Substitutions in a minibinder against a DUF2383 domain-containing protein

The target was a DUF2383 domain-containing protein from Alienimonas.

Target sequence: MSYKTVRELFEHVGRWQKRVEEFCEDVADRSANDRTSAMMNYFAGHERELGRILNEYPKTERAGVLDTWIQHTSEDDVRTFFQKADLDPDQPLDEATATVVEFDDRLRDMYRTLSESSQVPPRVQAVFQNLLEAQEWQTLRNSWSASDSEQYSEGVA

Starting binder sequence: KRRRRSDAEERRAALERAADLFEQLRTLRRRFRGDNSPAARRELKRATEPLFDALREIFKAFRRLRR

Backbone model:
Amino acid sequence: MSYKTVRELFEHVGRWQKRVEEFCEDVADRSANDRTSAMMNYFAGHERELGRILNEYPKTERAGVLDTWIQHTSEDDVRTFFQKADLDPDQPLDEATATVVEFDDRLRDMYRTLSESSQVPPRVQAVFQNLLEAQEWQTLRNSWSASDSEQYSEGVA
Amino acid sequence: KRRRRSDAEERRAALERAADLFEQLRTLRRRFRGDNSPAARRELKRATEPLFDALREIFKAFRRLRR
Repeated sequence: MSYKTVRELFEHVGRWQKRVEEFCEDVADRSANDRTSAMMNYFAGHERELGRILNEYPKTERAGVLDTWIQHTSEDDVRTFFQKADLDPDQPLDEATATVVEFDDRLRDMYRTLSESSQVPPRVQAVFQNLLEAQEWQTLRNSWSASDSEQYSEGVA
Repeated sequence: KRRRRSDAEERRAALERAADLFEQLRTLRRRFRGDNSPAARRELKRATEPLFDALREIFKAFRRLRR
């Protein structure tokens, strides 16, 4: 059985979230429909915000968390998804959406498993619990605000 | 049951409903334009909370349809 650090896991997740963000932006850019484009830009903002949250841990002096060892297999469901995923931005919107939702589901399941694992120290479990909660709802609300950016500028015209 | 056809139709309906909810969110944001008071911000948050809850349920149902 082999191990990896939380830091290594976060590097992989960050790269995966960036790829999905770019995929959503590409789908949005190719759409002639404003509603569809707005929806995919919302999903891009969602992934961007989750990546931002993940990147805050190195800045918050929680280095002990990042150096913690976890089982190498912890990311297998997400990694397998990316080995098989079709990130072709020309695919139908319902398939593109299903791909993004599946990615988020697998991340959430990974975070839940790690937050509940007795082999993970309580302080590290708490980090994964925070990431799980971000994955569920607050990030959706934040991503909508960041993605949509209509709060201030467009209402005057 | 025609699982394949039914699933695709349900996914499209879910996407249309989600897009509709995003338009409602934009309309609410527009109605509170120019009112940056704490009371307005609280009221906007309260009015949008059910829309975000509905989006959550749509995407939960969408995940179920992929299974």

All structures and effects on binding described here were computed rather than measured.

1. The first candidate carried R30H, in helix 1 of the binder, and ranked about level with the starting design, which remained the baseline. Neither arginine nor histidine made a lasting contact with the target, which probably explained the tolerance. Elsewhere, binder E16 gained a salt bridge to target R35, while binder R63 lost one to target D105.

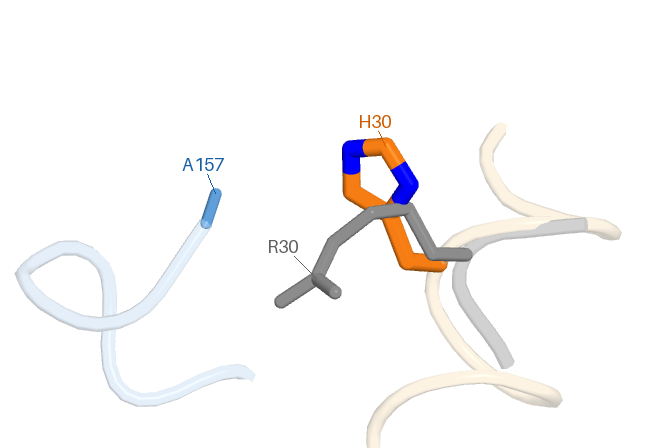
R30H near target A157, with the old side chain in gray, the new one in orange and the target in blue. In every panel, a dashed line is a polar contact in that particular model; the text follows the consensus of the predictions, so the two can differ.

2. Together, R56G and F59L in helix 2 were predicted to impair binding. In the baseline, R56 lay against target W137, and F59 against target F43 and V101. The candidate could not be placed reliably, so its contacts were unknown. Both substitutions reduced the surface available for packing, and glycine may also have loosened the helix.

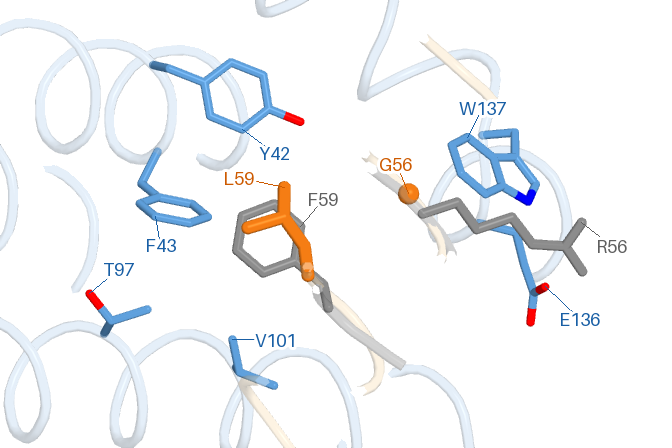
R56G and F59L with target Y42, F43, T97, V101, E136 and W137.

3. A candidate combining R33L in the loop with E49M and E57P in helix 2 ranked lower. R33 had only grazed target V156, E49 had formed a salt bridge with target R141, and E57 had no regular partner. No dependable binding mode emerged. Methionine could not replace the charge pair, and proline tends to break helices, so either might have been responsible.

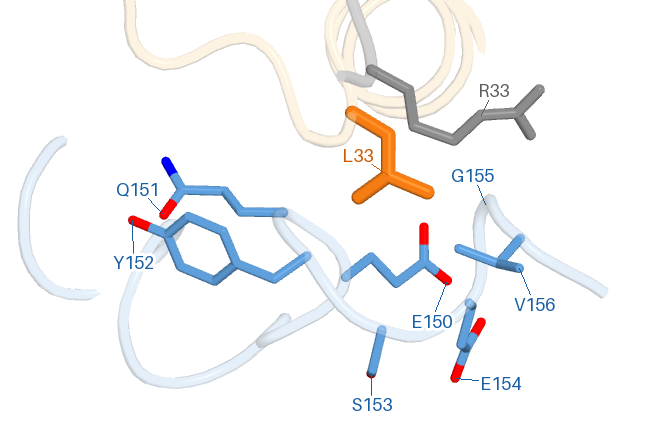
R33L beside the target segment from E150 to V156.

4. The substitutions E16Q, F52Y and R63K were computed to be unfavorable. Beforehand, E16 had brushed target R35, F52 had rested on target R141 and W144, and R63 had met target V101 while pairing with D105. The new arrangement was uncertain. An added hydroxyl at position 52 or a shorter cation at 63 might have fitted poorly, but their effects could not be separated.

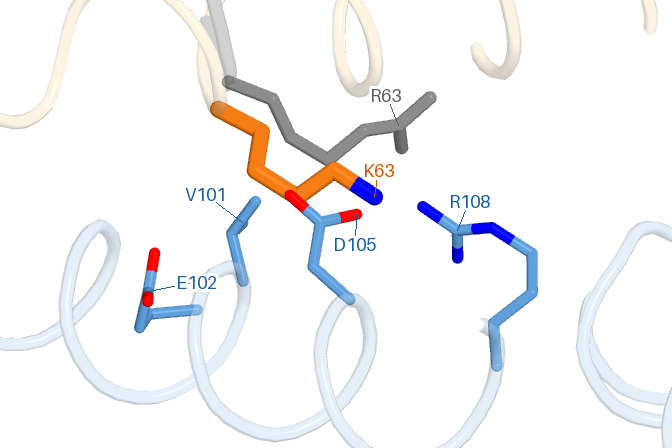
R63K with target V101, E102, D105 and R108.

5. A14L, in helix 1, was predicted to improve binding. Neither residue engaged the target steadily, and binder R29 lost its salt bridge to target D148, so the contacts did not explain the gain. The larger nonpolar side chain may have helped the binder's own packing. A14L was carried forward into the baseline.

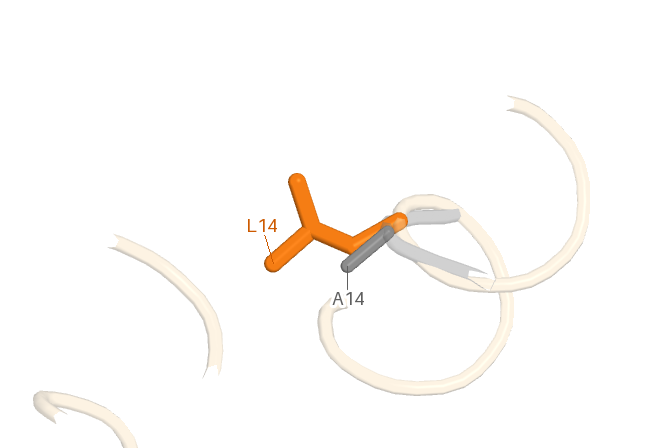
A14L, with no target residue near enough to be shown.

6. With E16Q, L25A and R67Q, the design ranked far lower than the baseline. There, E16 had made a salt bridge and a backbone hydrogen bond to target R35, L25 in helix 1 had leaned on target W144, and the terminal R67 had skimmed target A98. The candidate found no well-defined position. Losing a charge beside the arginine and nonpolar bulk beside the tryptophan were both plausible causes.

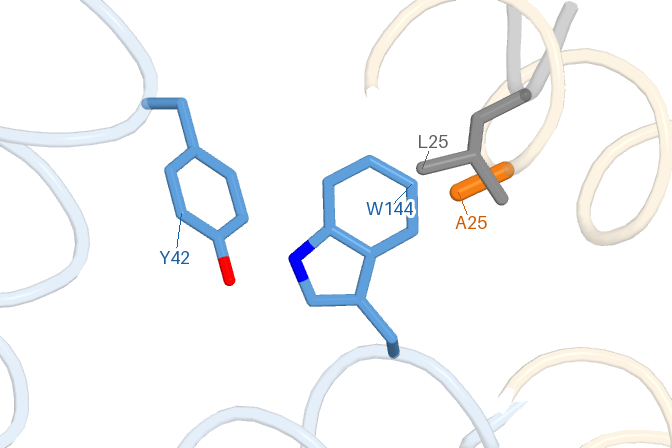
L25A with target Y42 and W144.

7. The combination of L25V, F52L and F62Y was predicted to be very harmful. L25 and F52 had reached target W144 from different helices, F52 also meeting R141, while F62 had covered target T97, A98 and V101. The new contacts could not be assigned. Smaller side chains may have left the tryptophan poorly covered, and tyrosine may have brought a hydroxyl onto a largely nonpolar patch.

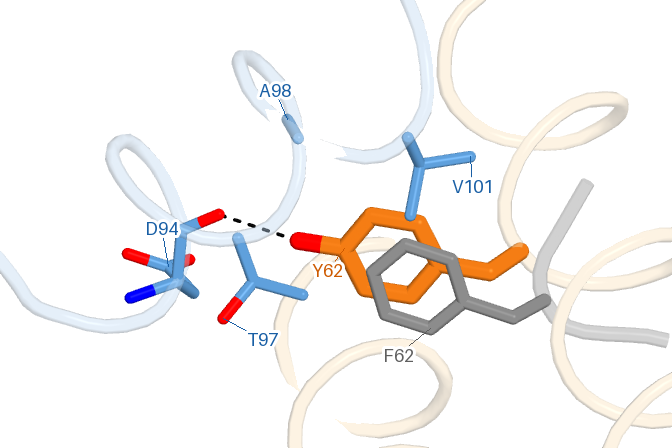
F62Y with target D94, T97, A98 and V101.

8. On its own, A19G in helix 1 was predicted to be harmless, though no better than the baseline, and was not kept. Alanine had sat against target R35, which glycine hardly reached. Contacts of binder R12 with target D94 and binder F62 with target V101 also lapsed. The alanine methyl group therefore seemed to contribute little overall.

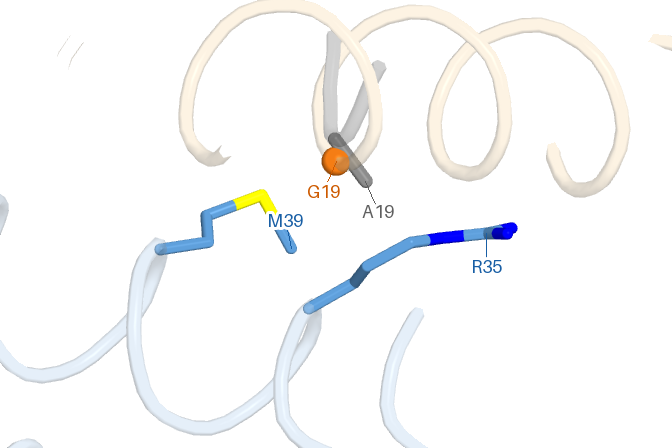
A19G with target R35 and M39.

9. Pairing L15A in helix 1 with R33F in the loop was computed to be unfavorable. Leucine had spanned target L93, D94 and T97, whereas alanine no longer reached T97. Phenylalanine turned a faint contact with target Y152 into close packing. Binder A18 also gained target M39, and binder R63 lost its packing against target V101. The added contacts may have been too little to offset the smaller side chain at position 15.

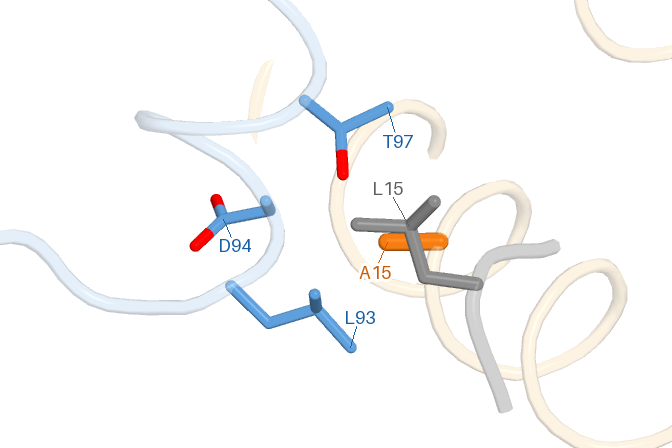
L15A with target L93, D94 and T97.

10. A candidate bearing A19G and R67Q ranked lower. Glycine again loosened the contact with target R35, and glutamine gave up the marginal contact of R67 with target A98. Since A19G alone had been neutral in the same baseline, the comparison pointed to R67Q, at least in this pairing. So faint a contact offered little explanation, although the lost positive charge may have mattered.

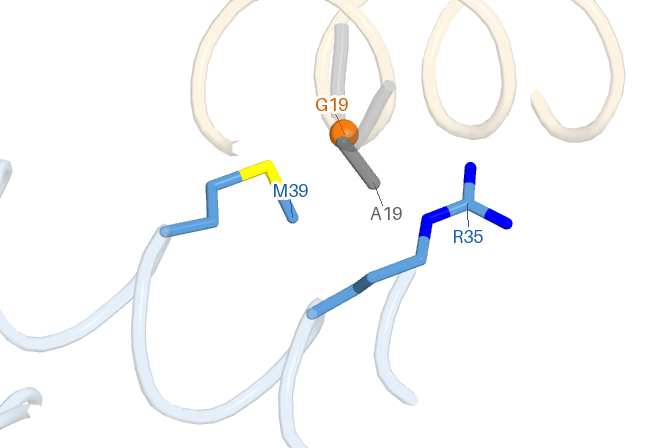
A19G beside R35 and M39 of the target.

11. E23V and R29Q, both in helix 1, were predicted to improve binding greatly. Valine settled against target R35, which glutamate had scarcely met, perhaps because it suited the aliphatic stem of the arginine. Glutamine preserved the packing of R29 against target W144 and D148, though not its hydrogen bond to target Y42. Meanwhile, target V101 exchanged binder F62 for F59 as a partner. Neither substitution was tested alone, and both entered the baseline.

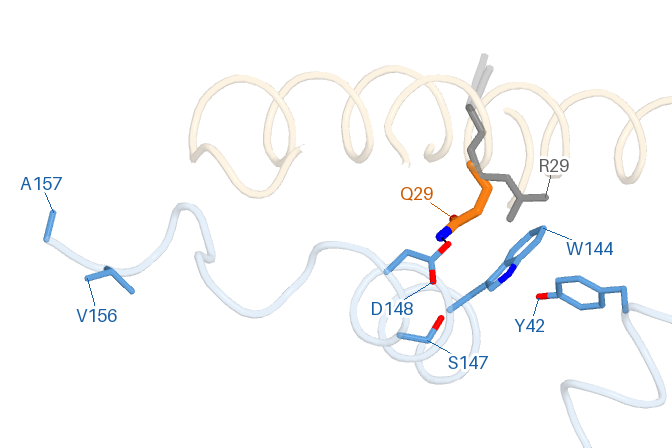
R29Q with target Y42, W144, S147, D148, V156 and A157.

12. Introducing L25I, N36L and F62V was predicted to impair binding severely. L25 had contacted target W144, F62 had lain over target T97 and A98, and N36 in the loop had no steady partner. The modelled complex was too uncertain to interpret. Isoleucine and valine branch close to the backbone and might have fitted these helical sites poorly, and valine also lacked the reach of an aromatic ring.

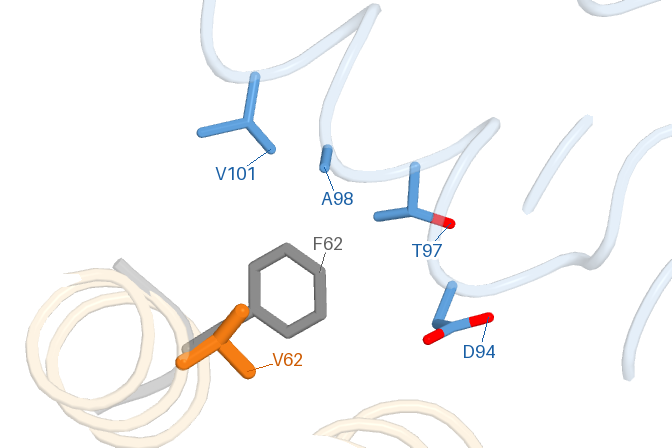
F62V with target D94, T97, A98 and V101.

13. The helix 2 substitutions T48G and F52Q were predicted to be harmful. The binder shifted on the target, and Q52 lay against target L140, whereas F52 had lain against R141. Position 48, previously without a stable contact, now lightly touched L140 too. Replacing a flat ring with a flexible amide may have removed a support for the original orientation, though glycine could have contributed.

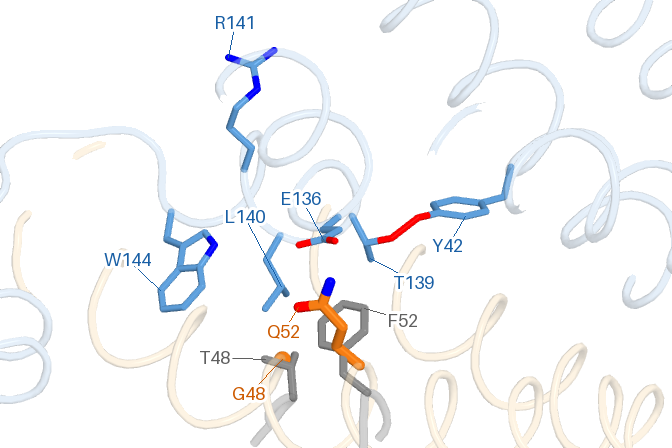
T48G and F52Q with target Y42, E136, T139, L140, R141 and W144.

14. L15E, R17Q and D35Q were together computed to be strongly unfavorable. L15 had nestled among target M39, L93, D94 and T97, while binder R17 and D35 had no consistent partners. No trustworthy placement was found for the candidate. The likeliest cause was the glutamate, which would have put a negative charge next to both nonpolar side chains and the acidic D94.

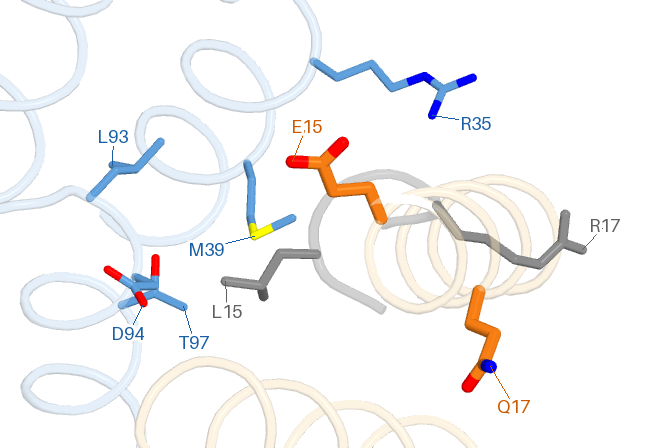
L15E and R17Q with target R35, M39, L93, D94 and T97.

15. The set A19G, R33K and T48G was predicted to be helpful and joined the baseline. G19 kept only a glancing contact with target R35, position 33 remained unengaged, and G48 just reached target W144. Binder E16 lost its backbone hydrogen bond to R35, but binder F22, R41 and L44 gained packing against target A38, A146 and S145, respectively. Smaller side chains may have let their neighbors approach more closely. Both glycines had also appeared in lower-ranking candidates, so any benefit from them was either dependent on context or masked there.

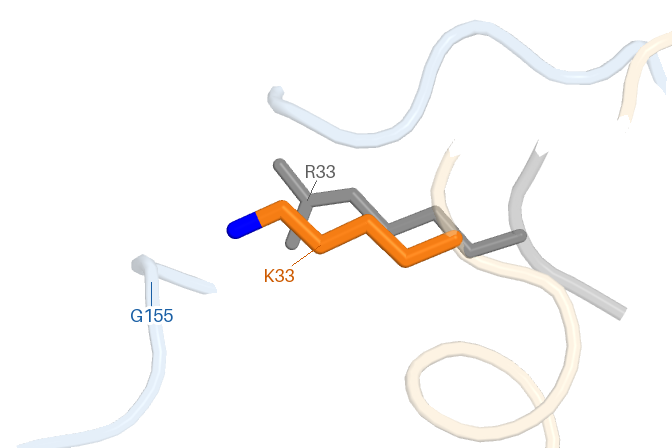
R33K near target G155.

16. The single substitution F22A, in helix 1, ranked lower than the baseline. Phenylalanine had covered target A38, M39 and Y42, and alanine retained A38 and M39 but lost Y42. The binder shifted, forming a salt bridge from R11 to target D94 and bringing A18 and L25 against target M39 and Y42. It lost the contacts of R12 with target D94 and R41 with target A146, along with the hydrogen bond from Q29 to the target W144 backbone. The ring thus appeared to help set the binder's position as well as supply aromatic packing.

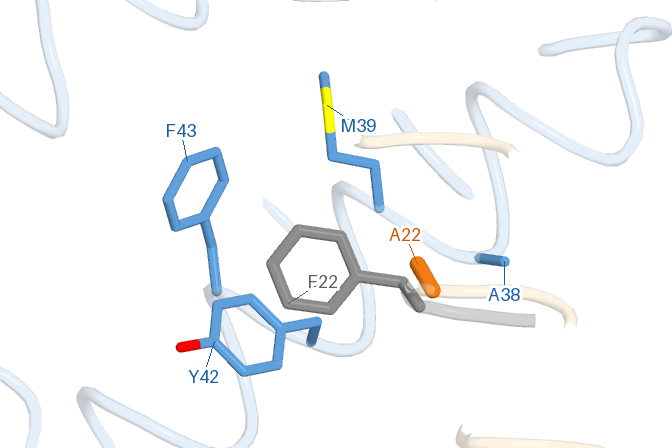
F22A with target A38, M39, Y42 and F43.

17. R11I and E16D, in helix 1, were computed to be roughly neutral and were not adopted. R11 had grazed target D94 and A98, and isoleucine grazed only D94. Either acid at position 16 made slight contact with target R35. Binder K45 gained packing against target S145 and binder R66 a salt bridge to D94, while binder R12 and L15 lost target D94 and M39, respectively. Both substituted positions seemed peripheral in this baseline.

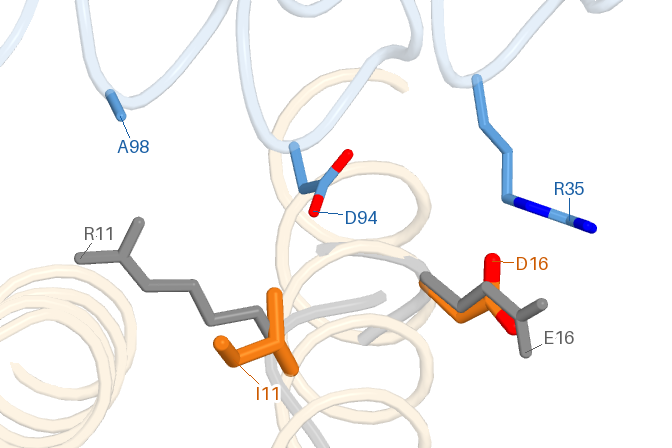
R11I and E16D with target R35, D94 and A98.

The best design overall was candidate 15, which carried A14L, A19G, E23V, R29Q, R33K and T48G. It ranked far higher than the starting design, and its interface was predicted with confidence.

Final binder sequence: KRRRRSDAEERRALLERAGDLFVQLRTLQRRFKGDNSPAARRELKRAGEPLFDALREIFKAFRRLRR

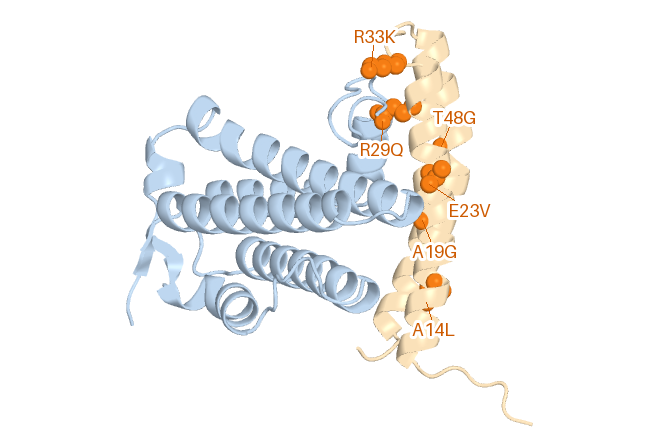
The final complex, with the target in pale blue, the binder in pale orange and the side chains that differ from the start as orange spheres.

Against this target, the predictions favored large nonpolar side chains along both binder helices. In helix 1, these were L15 against target M39, L93, D94 and T97, F22 against target A38, M39 and Y42, and L25 against target W144, which binder L28 and L44 also covered. In helix 2, they were F52 against target Y42, W137, R141 and W144, F59 against target F43, V101 and W137, and F62 against target T97, A98 and V101. Only F22 was tested alone, so the case for the others rested on combined substitutions or modelled contacts.

Around this core, the predictions favored the pair V23 and Q29, with valine against target R35 and glutamine hydrogen-bonded to the target W144 backbone. The final model also held salt bridges from binder D20, R26 and R63 to target R35, D34 and D105, respectively. Binder positions 11, 16 and 30 tolerated some variation. The predictions argued against shrinking the core side chains, making them polar or charged, placing proline within a helix, or exchanging the terminal arginine for glutamine.